# Designing a nanobody against endoribonuclease YbeY

The surface this nanobody covers on YbeY, from a candidate division WOR-3 bacterium, combines a face of β-strands with a neighbouring helix. Aromatic and aliphatic side chains lie among acidic groups on the strands and arginines on the helix.

Target sequence: MKIRVIEYGKVKLSPTFKKRIKNLLESLLRKENHRLEELNVIFTTDNRVKRINKTFLGKNKPTDVLSFNLDAVGEIYISVDTARKKAKEYGFDAEYEMARYCIHGLLHIIGYDHKDKSKASLMEKKEEEYLALWRNS

Starting nanobody: EVQLVESGGGVVQPGGSLRLSCAASGSLDDVFFMAWYRQAPGKQRELVALITKFGGTSSADSVKGRFTISRVNAKDTVYLQMNSLRPEDTALYYCYMLDFTEDDVDEYWGQGTLVTVSS

All structures and outcomes here are computed predictions, untested by experiment. Residues are numbered sequentially along each chain, not by an antibody scheme. Each trial makes substitutions in the template, the best binder so far, and is judged against it.

## CDR3 and the helical edge

Trial 1. Binder Glu102 in CDR3 rests against target Lys10. What does E102P do?

Result: The modelled interaction gets stronger, and this variant becomes the template. Pro102 makes a backbone hydrogen bond to target Arg48, although binder Glu107 loses its salt bridge to target Arg51. Proline's rigidity may favor a suitable loop shape.

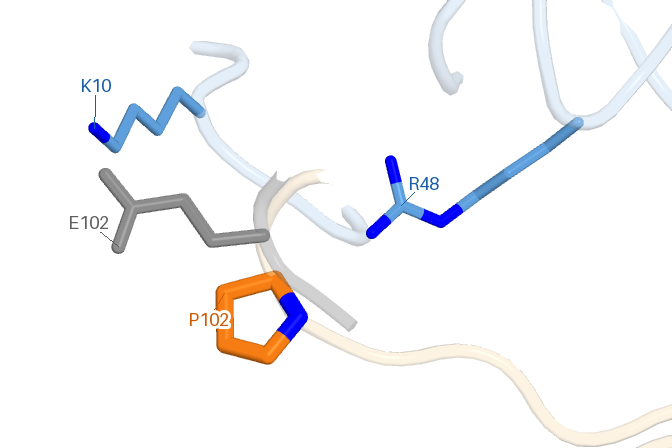
E102P beside target Lys10 and Arg48, with the old side chain gray, the new one orange and target residues blue. Only one of the repeated predictions is pictured each time, with dashes for its possible hydrogen bonds; the text goes by what most predictions agree on, which may be fewer bonds.

Trial 2. Binder Pro102 bonds to target Arg48, and binder Asp103 forms a salt bridge with target Lys10. How do P102W and D103K fare?

Result: The pair comes out far behind in the prediction, with no reliable placement. Lost rigidity and repulsion between the lysines are both plausible causes.

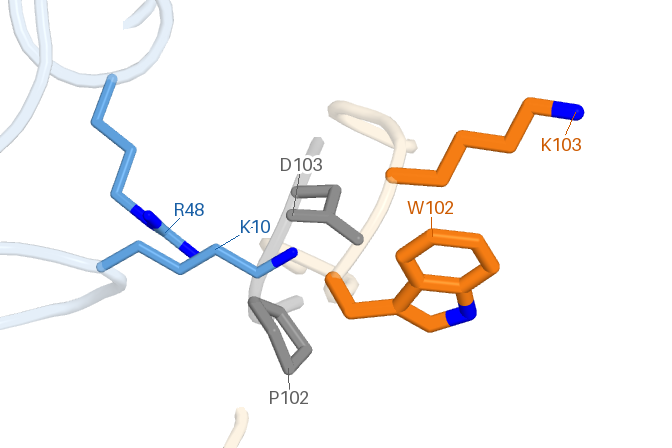
P102W and D103K near target Lys10 and Arg48.

Trial 3. Binder Thr52 hydrogen-bonds to target Glu75, while CDR3 residues 100–102 engage target Tyr8, Arg48 and Ile52. What follows from T52R, F100Y, T101I and P102D?

Result: The variant is far inferior by the score. Its position is uncertain, so no single substitution can be blamed.

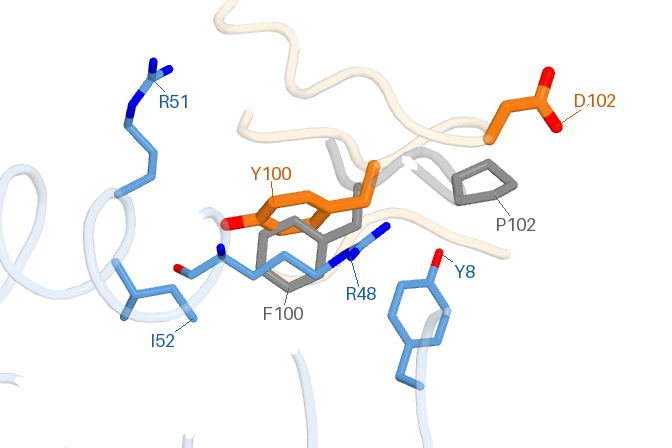
F100Y and P102D overlaid on the template's pose, with target Tyr8, Arg48, Arg51 and Ile52.

## CDR1, CDR2 and the central face

Trial 4. Binder Phe33 in CDR1 nestles among target Ile52, Phe56, Phe68 and Tyr77. What happens with F33R?

Result: The modelled interaction gets much weaker, and no dependable arrangement emerges. In the template's orientation, arginine probably puts a charge into a hydrophobic patch.

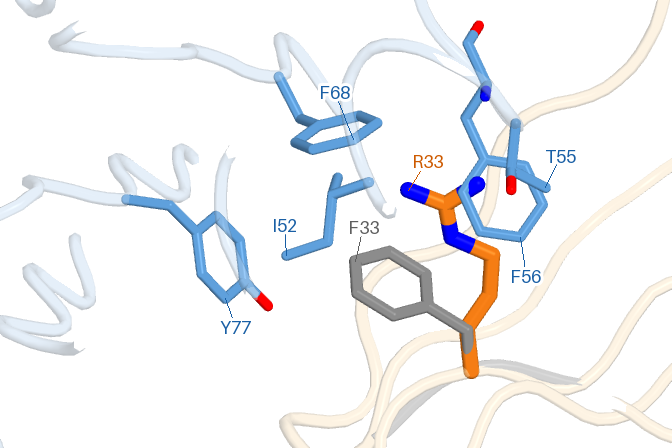
F33R overlaid on the template's pose, among target Ile52, Thr55, Phe56, Phe68 and Tyr77.

Trial 5. Binder Phe54 in CDR2 covers target Ile6, Asn40, Ile42 and Glu75, and binder Ser58 grazes target Leu70. Binder Thr101 and Asp103 hold target Arg48 and Lys10, respectively. What do F54M, S58H, T101V and D103N bring?

Result: By the score, this set is markedly inferior. Met54 keeps only target Ile6 and Asn40, and the bonds from binder positions 101 and 103 disappear. Reduced packing and the lost charge pair may both matter.

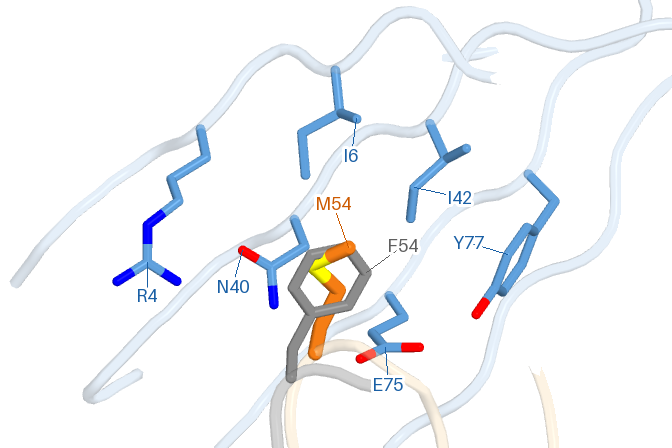
F54M with target Ile6, Asn40, Ile42 and Glu75.

Trial 6. With binder Phe54 on the strands and Thr101 bonded to target Arg48, how do F54W and T101E compare?

Result: The prediction puts them far behind. Glu101 retains the backbone bond, while Trp54 trades target Asn40 and Glu75 for Tyr8. The larger ring may fit the strands less well.

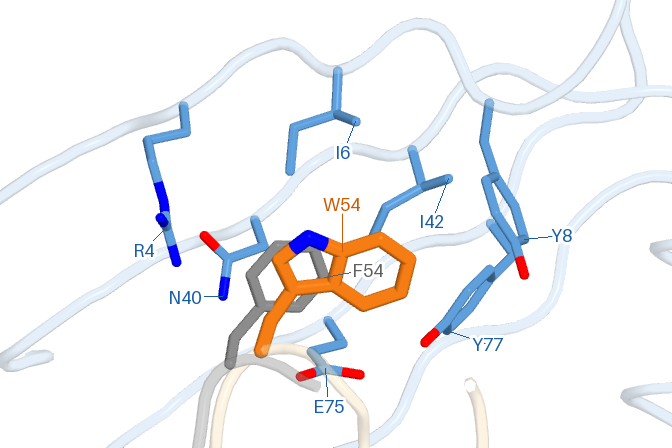
F54W with target Ile6, Tyr8, Asn40, Ile42 and Glu75.

Trial 7. Binder Ser59 in CDR2 has no consistent target contact. What is the effect of S59F?

Result: The modelled interaction becomes much weaker. Phe59 finds no steady partner either, and binder Phe33 and Leu98 lose some hydrophobic contacts, suggesting an indirect effect.

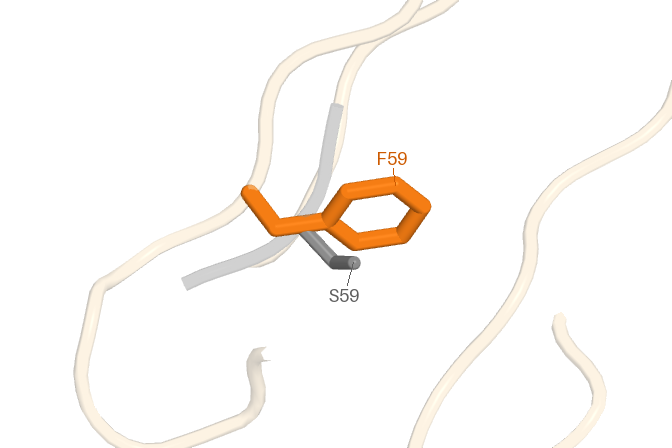
S59F, with no target residue near enough to draw.

Trial 8. Binder Phe33 occupies the hydrophobic patch and Pro102 bonds to target Arg48, while binder Asp29 and Asp106 lack steady partners. What about D29F, F33R, P102E and D106E?

Result: This design is far inferior by the score. Arg33 touches target Phe56 and pairs with target Glu75, but Glu102 disengages, and binder Leu47 and Leu50 leave target Phe56. The new salt bridge apparently cannot offset these losses.

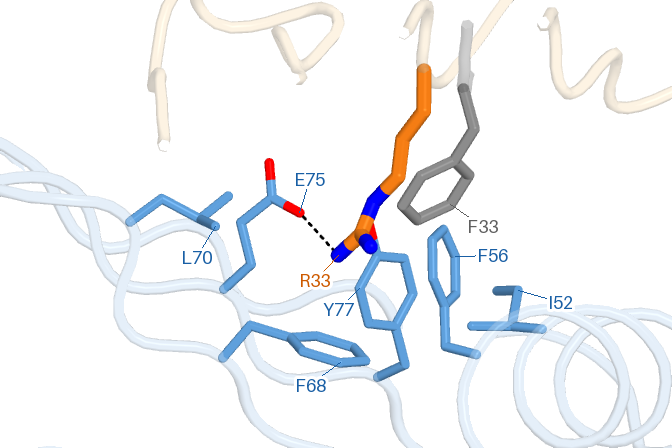
F33R with target Ile52, Phe56, Phe68, Glu75 and Tyr77.

Trial 9. Binder Ser58 only brushes target Leu70. Where does S58G lead?

Result: It comes out behind in the prediction. Gly58 remains marginal, while contacts elsewhere vanish, including binder Phe54 against target Glu75. Glycine may loosen CDR2.

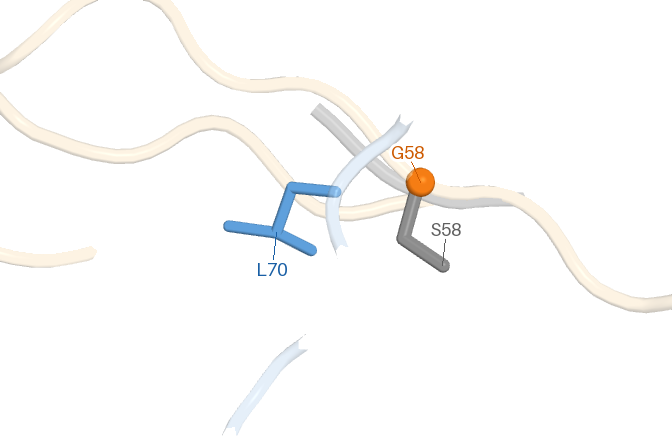
S58G beside target Leu70.

Trial 10. Binder Phe33 fills the hydrophobic patch, Ser58 and Ser59 make little or no contact, and Glu107 skims target Arg51. How do F33R, S58G, S59F and E107D perform?

Result: The combination is superior by the score and becomes the template. The binder shifts, bringing its framework Leu47 onto target Phe68 and Leu70. Arg33 meets target Phe56 and forms a salt bridge with target Glu75, Gly58 and Phe59 lightly touch target Leu70 and Asp71, and Asp107 rests on target Thr55. Three of these substitutions lost individually, so their value probably depends on the new orientation. E107D has not been tried alone and cannot take sole credit.

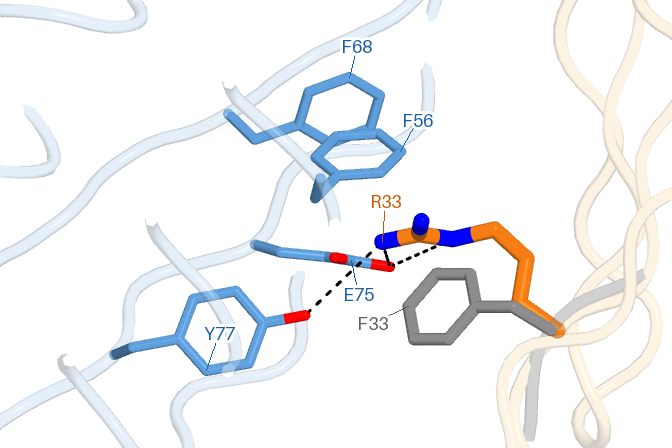
F33R with the old binder overlaid on the new pose, near target Phe56, Phe68, Glu75 and Tyr77.

## The loops along the strands

Trial 11. Binder Phe59 grazes target Leu70 and Asp71, and binder Val105 in CDR3 sits among target Tyr8, Arg48, Arg51 and Ile52. What do F59I and V105L do?

Result: The modelled interaction gets weaker. Ile59 stays peripheral, and binder Lys64 stops packing against target Asp71. Leu105 makes backbone bonds to target Tyr8 and Arg51 but loses packing on the latter, so compact valine may fit better.

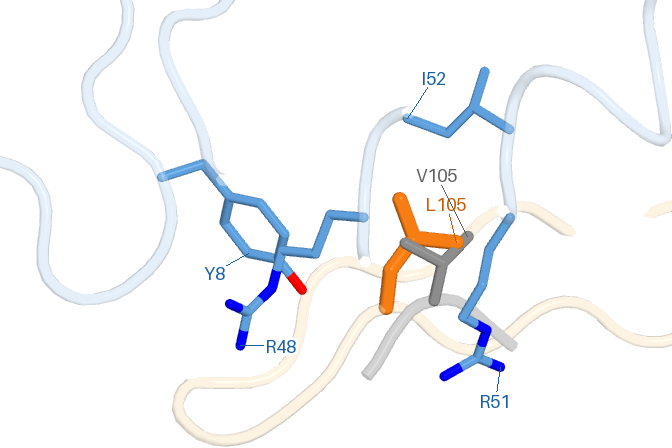
V105L among target Tyr8, Arg48, Arg51 and Ile52.

Trial 12. Binder Phe54 now lies across target Arg4, Ile6, Glu38 and Asn40, while binder Thr57 skims target Asp71 and Val73. What comes of F54P and T57N?

Result: They fall far behind in the prediction, without a trustworthy pose. Proline removes the aromatic surface and may distort CDR2.

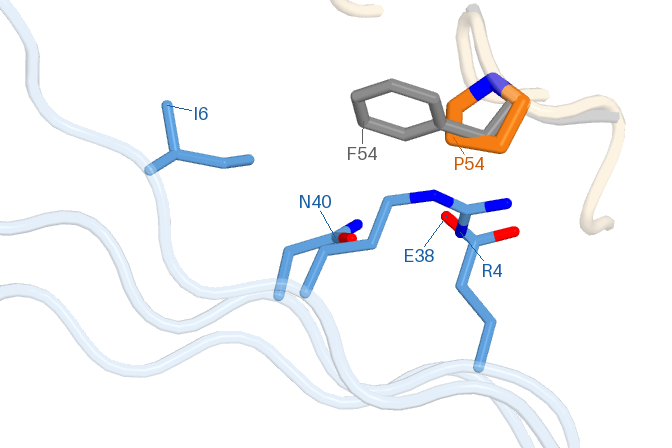
F54P overlaid on the template's pose, with target Arg4, Ile6, Glu38 and Asn40.

Trial 13. Binder Phe32 touches target Glu75, binder Phe54 and Gly56 engage target Glu38, and binder Phe100 contacts target Tyr8, Ile52 and Tyr77. How do F32K, F54I, G56P and F100L fare?

Result: The variant is greatly inferior by the score and cannot be placed reliably. Removing three rings while constraining a glycine position probably disrupts both packing and loop shape.

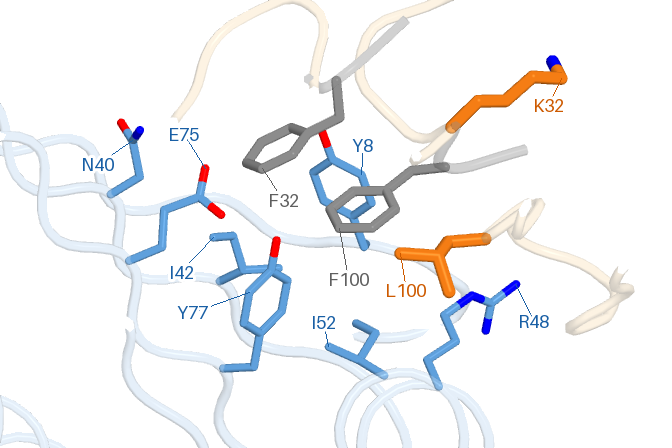
F100L and F32K with target Tyr8, Ile52, Glu75 and Tyr77.

Trial 14. Binder Phe100 lies against target Tyr8, Ile52 and Tyr77. What does F100Y alone change?

Result: The modelled interaction gets much weaker. Tyr100 keeps those neighbours and adds a hydrogen bond to target Tyr77, so the contacts do not explain the loss. Shedding water from the hydroxyl may cost more than the bond returns.

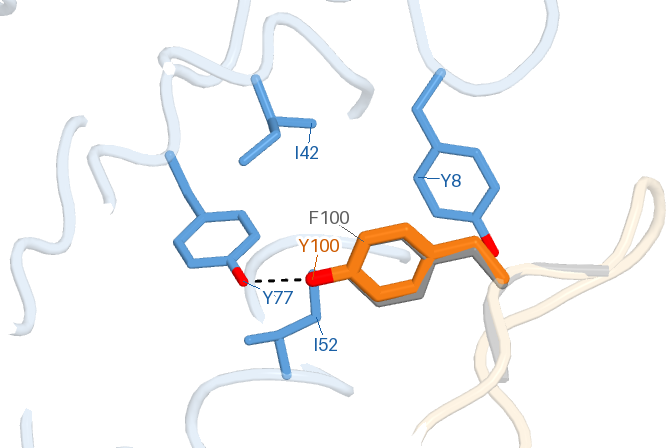
F100Y among target Tyr8, Ile42, Ile52 and Tyr77.

Trial 15. Binder Leu50 contacts target Phe68, Leu70 and Val73, and binder Gly56 makes a backbone bond to target Glu38. Binder Phe59 and Tyr96 touch only lightly. What follows from L50R, G56S, F59I and Y96W?

Result: This set comes out far behind in the prediction, its placement unresolved. Arginine's charge facing hydrophobic residues is one possible cause.

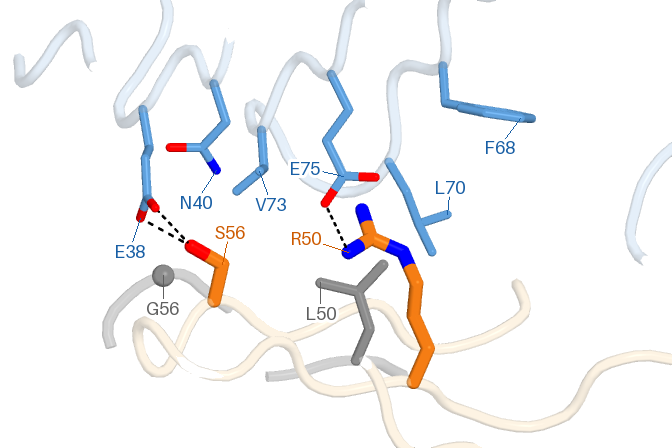
L50R and G56S with target Glu38, Phe68, Leu70 and Val73.

Trial 16. Binder Phe32, Leu50 and Phe54 press against the strands, and Val105 against the helix and target Tyr8. What about F32N, L50W, F54Y and V105Y?

Result: The design is far inferior by the score, and no clear binding arrangement appears. Three enlarged side chains may crowd the interface.

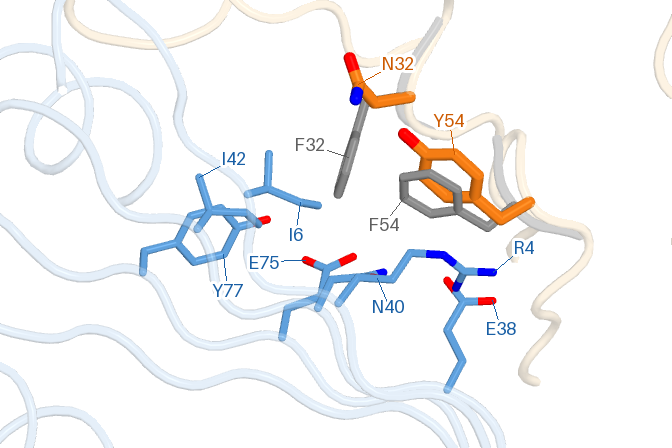
F54Y and F32N overlaid on the template's pose, with target Arg4, Ile6, Glu38, Asn40 and Glu75.

## The rims near target Arg48 and Asp71

Trial 17. Binder Phe59 brushes target Leu70 and Asp71, and binder Pro102 bonds to target Arg48. How do F59I and P102Y compare?

Result: The prediction places them behind. Both positions keep their contacts, and binder Asp106 gains salt bridges to target Arg48 and Arg51. However, binder Thr101 and Asp104 lose backbone bonds to target Tyr8, and binder Lys64 again loses packing on target Asp71. These losses may outweigh the gains.

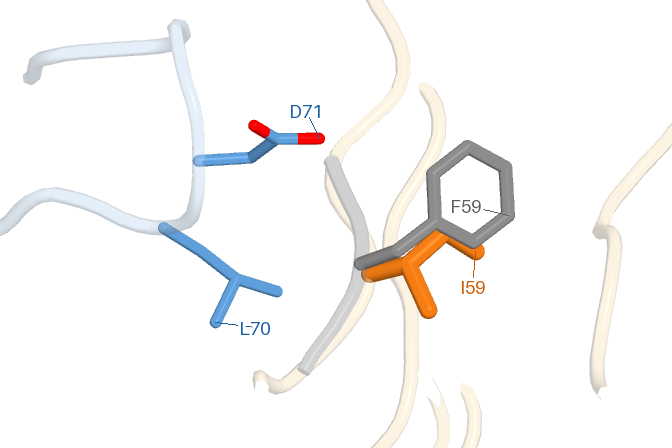
F59I beside target Leu70 and Asp71.

Trial 18. Binder Asp103 makes a backbone bond to target Arg48, and binder Asp106 just reaches target Arg51. What do D103T and D106E bring?

Result: The modelled interaction gets stronger, and both substitutions are kept. Thr103 preserves the bond, Glu106 remains marginal, and binder Phe32 gains contact with target Asn40. These small differences leave the improvement largely unexplained.

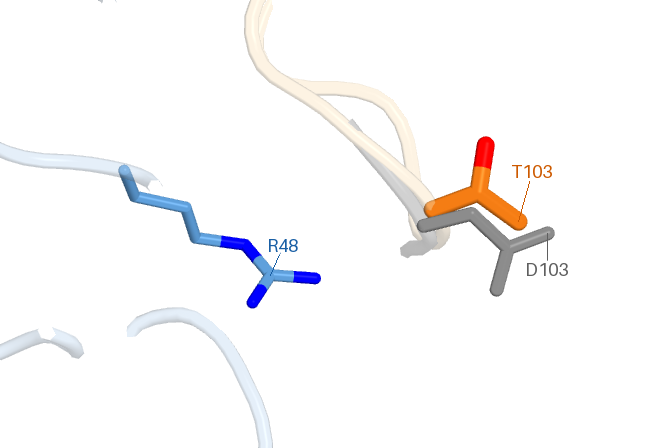
D103T beside target Arg48.

## The whole interface

The best design, from trial 18, comes out far ahead of the start in the prediction and has a confidently modelled interface. It carries F33R, S58G, S59F, E102P, D103T, D106E and E107D.

Final nanobody: EVQLVESGGGVVQPGGSLRLSCAASGSLDDVFRMAWYRQAPGKQRELVALITKFGGTGFADSVKGRFTISRVNAKDTVYLQMNSLRPEDTALYYCYMLDFTPTDVEDYWGQGTLVTVSS

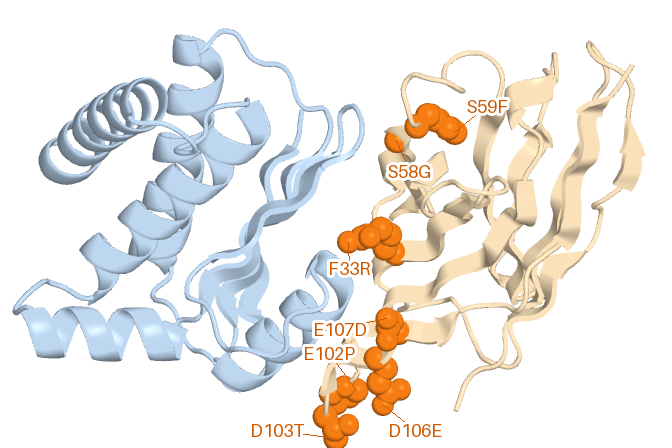
The final complex, with the target pale blue, the binder pale orange and side chains that differ from the start as orange spheres.

The predictions favor a hydrophobic centre: binder Phe100 against target Tyr8, Ile52 and Tyr77, compact binder Val105 nearby, and binder Leu47 and Leu50 over target Phe68 and Leu70. Binder Phe54 covers the strands around target Ile6, and every variant replacing it falls far behind, although none changes it alone.

Polar contacts surround this centre. Binder Thr52 and Gly56 bond to target Glu38, and CDR3, with proline at 102, makes backbone bonds to target Tyr8, Arg48 and Arg51. Binder Arg33, Lys64 and Asp107 complement the charges of target Glu75, Asp71 and Arg51, respectively.

The predictions argue against a hydroxyl on the ring at binder position 100 and, more tentatively, against charge or extra bulk at 50. They favor binder Arg33, Gly58 and Phe59 as a group with Asp107 in the shifted orientation, and disfavor introducing any of those three alone.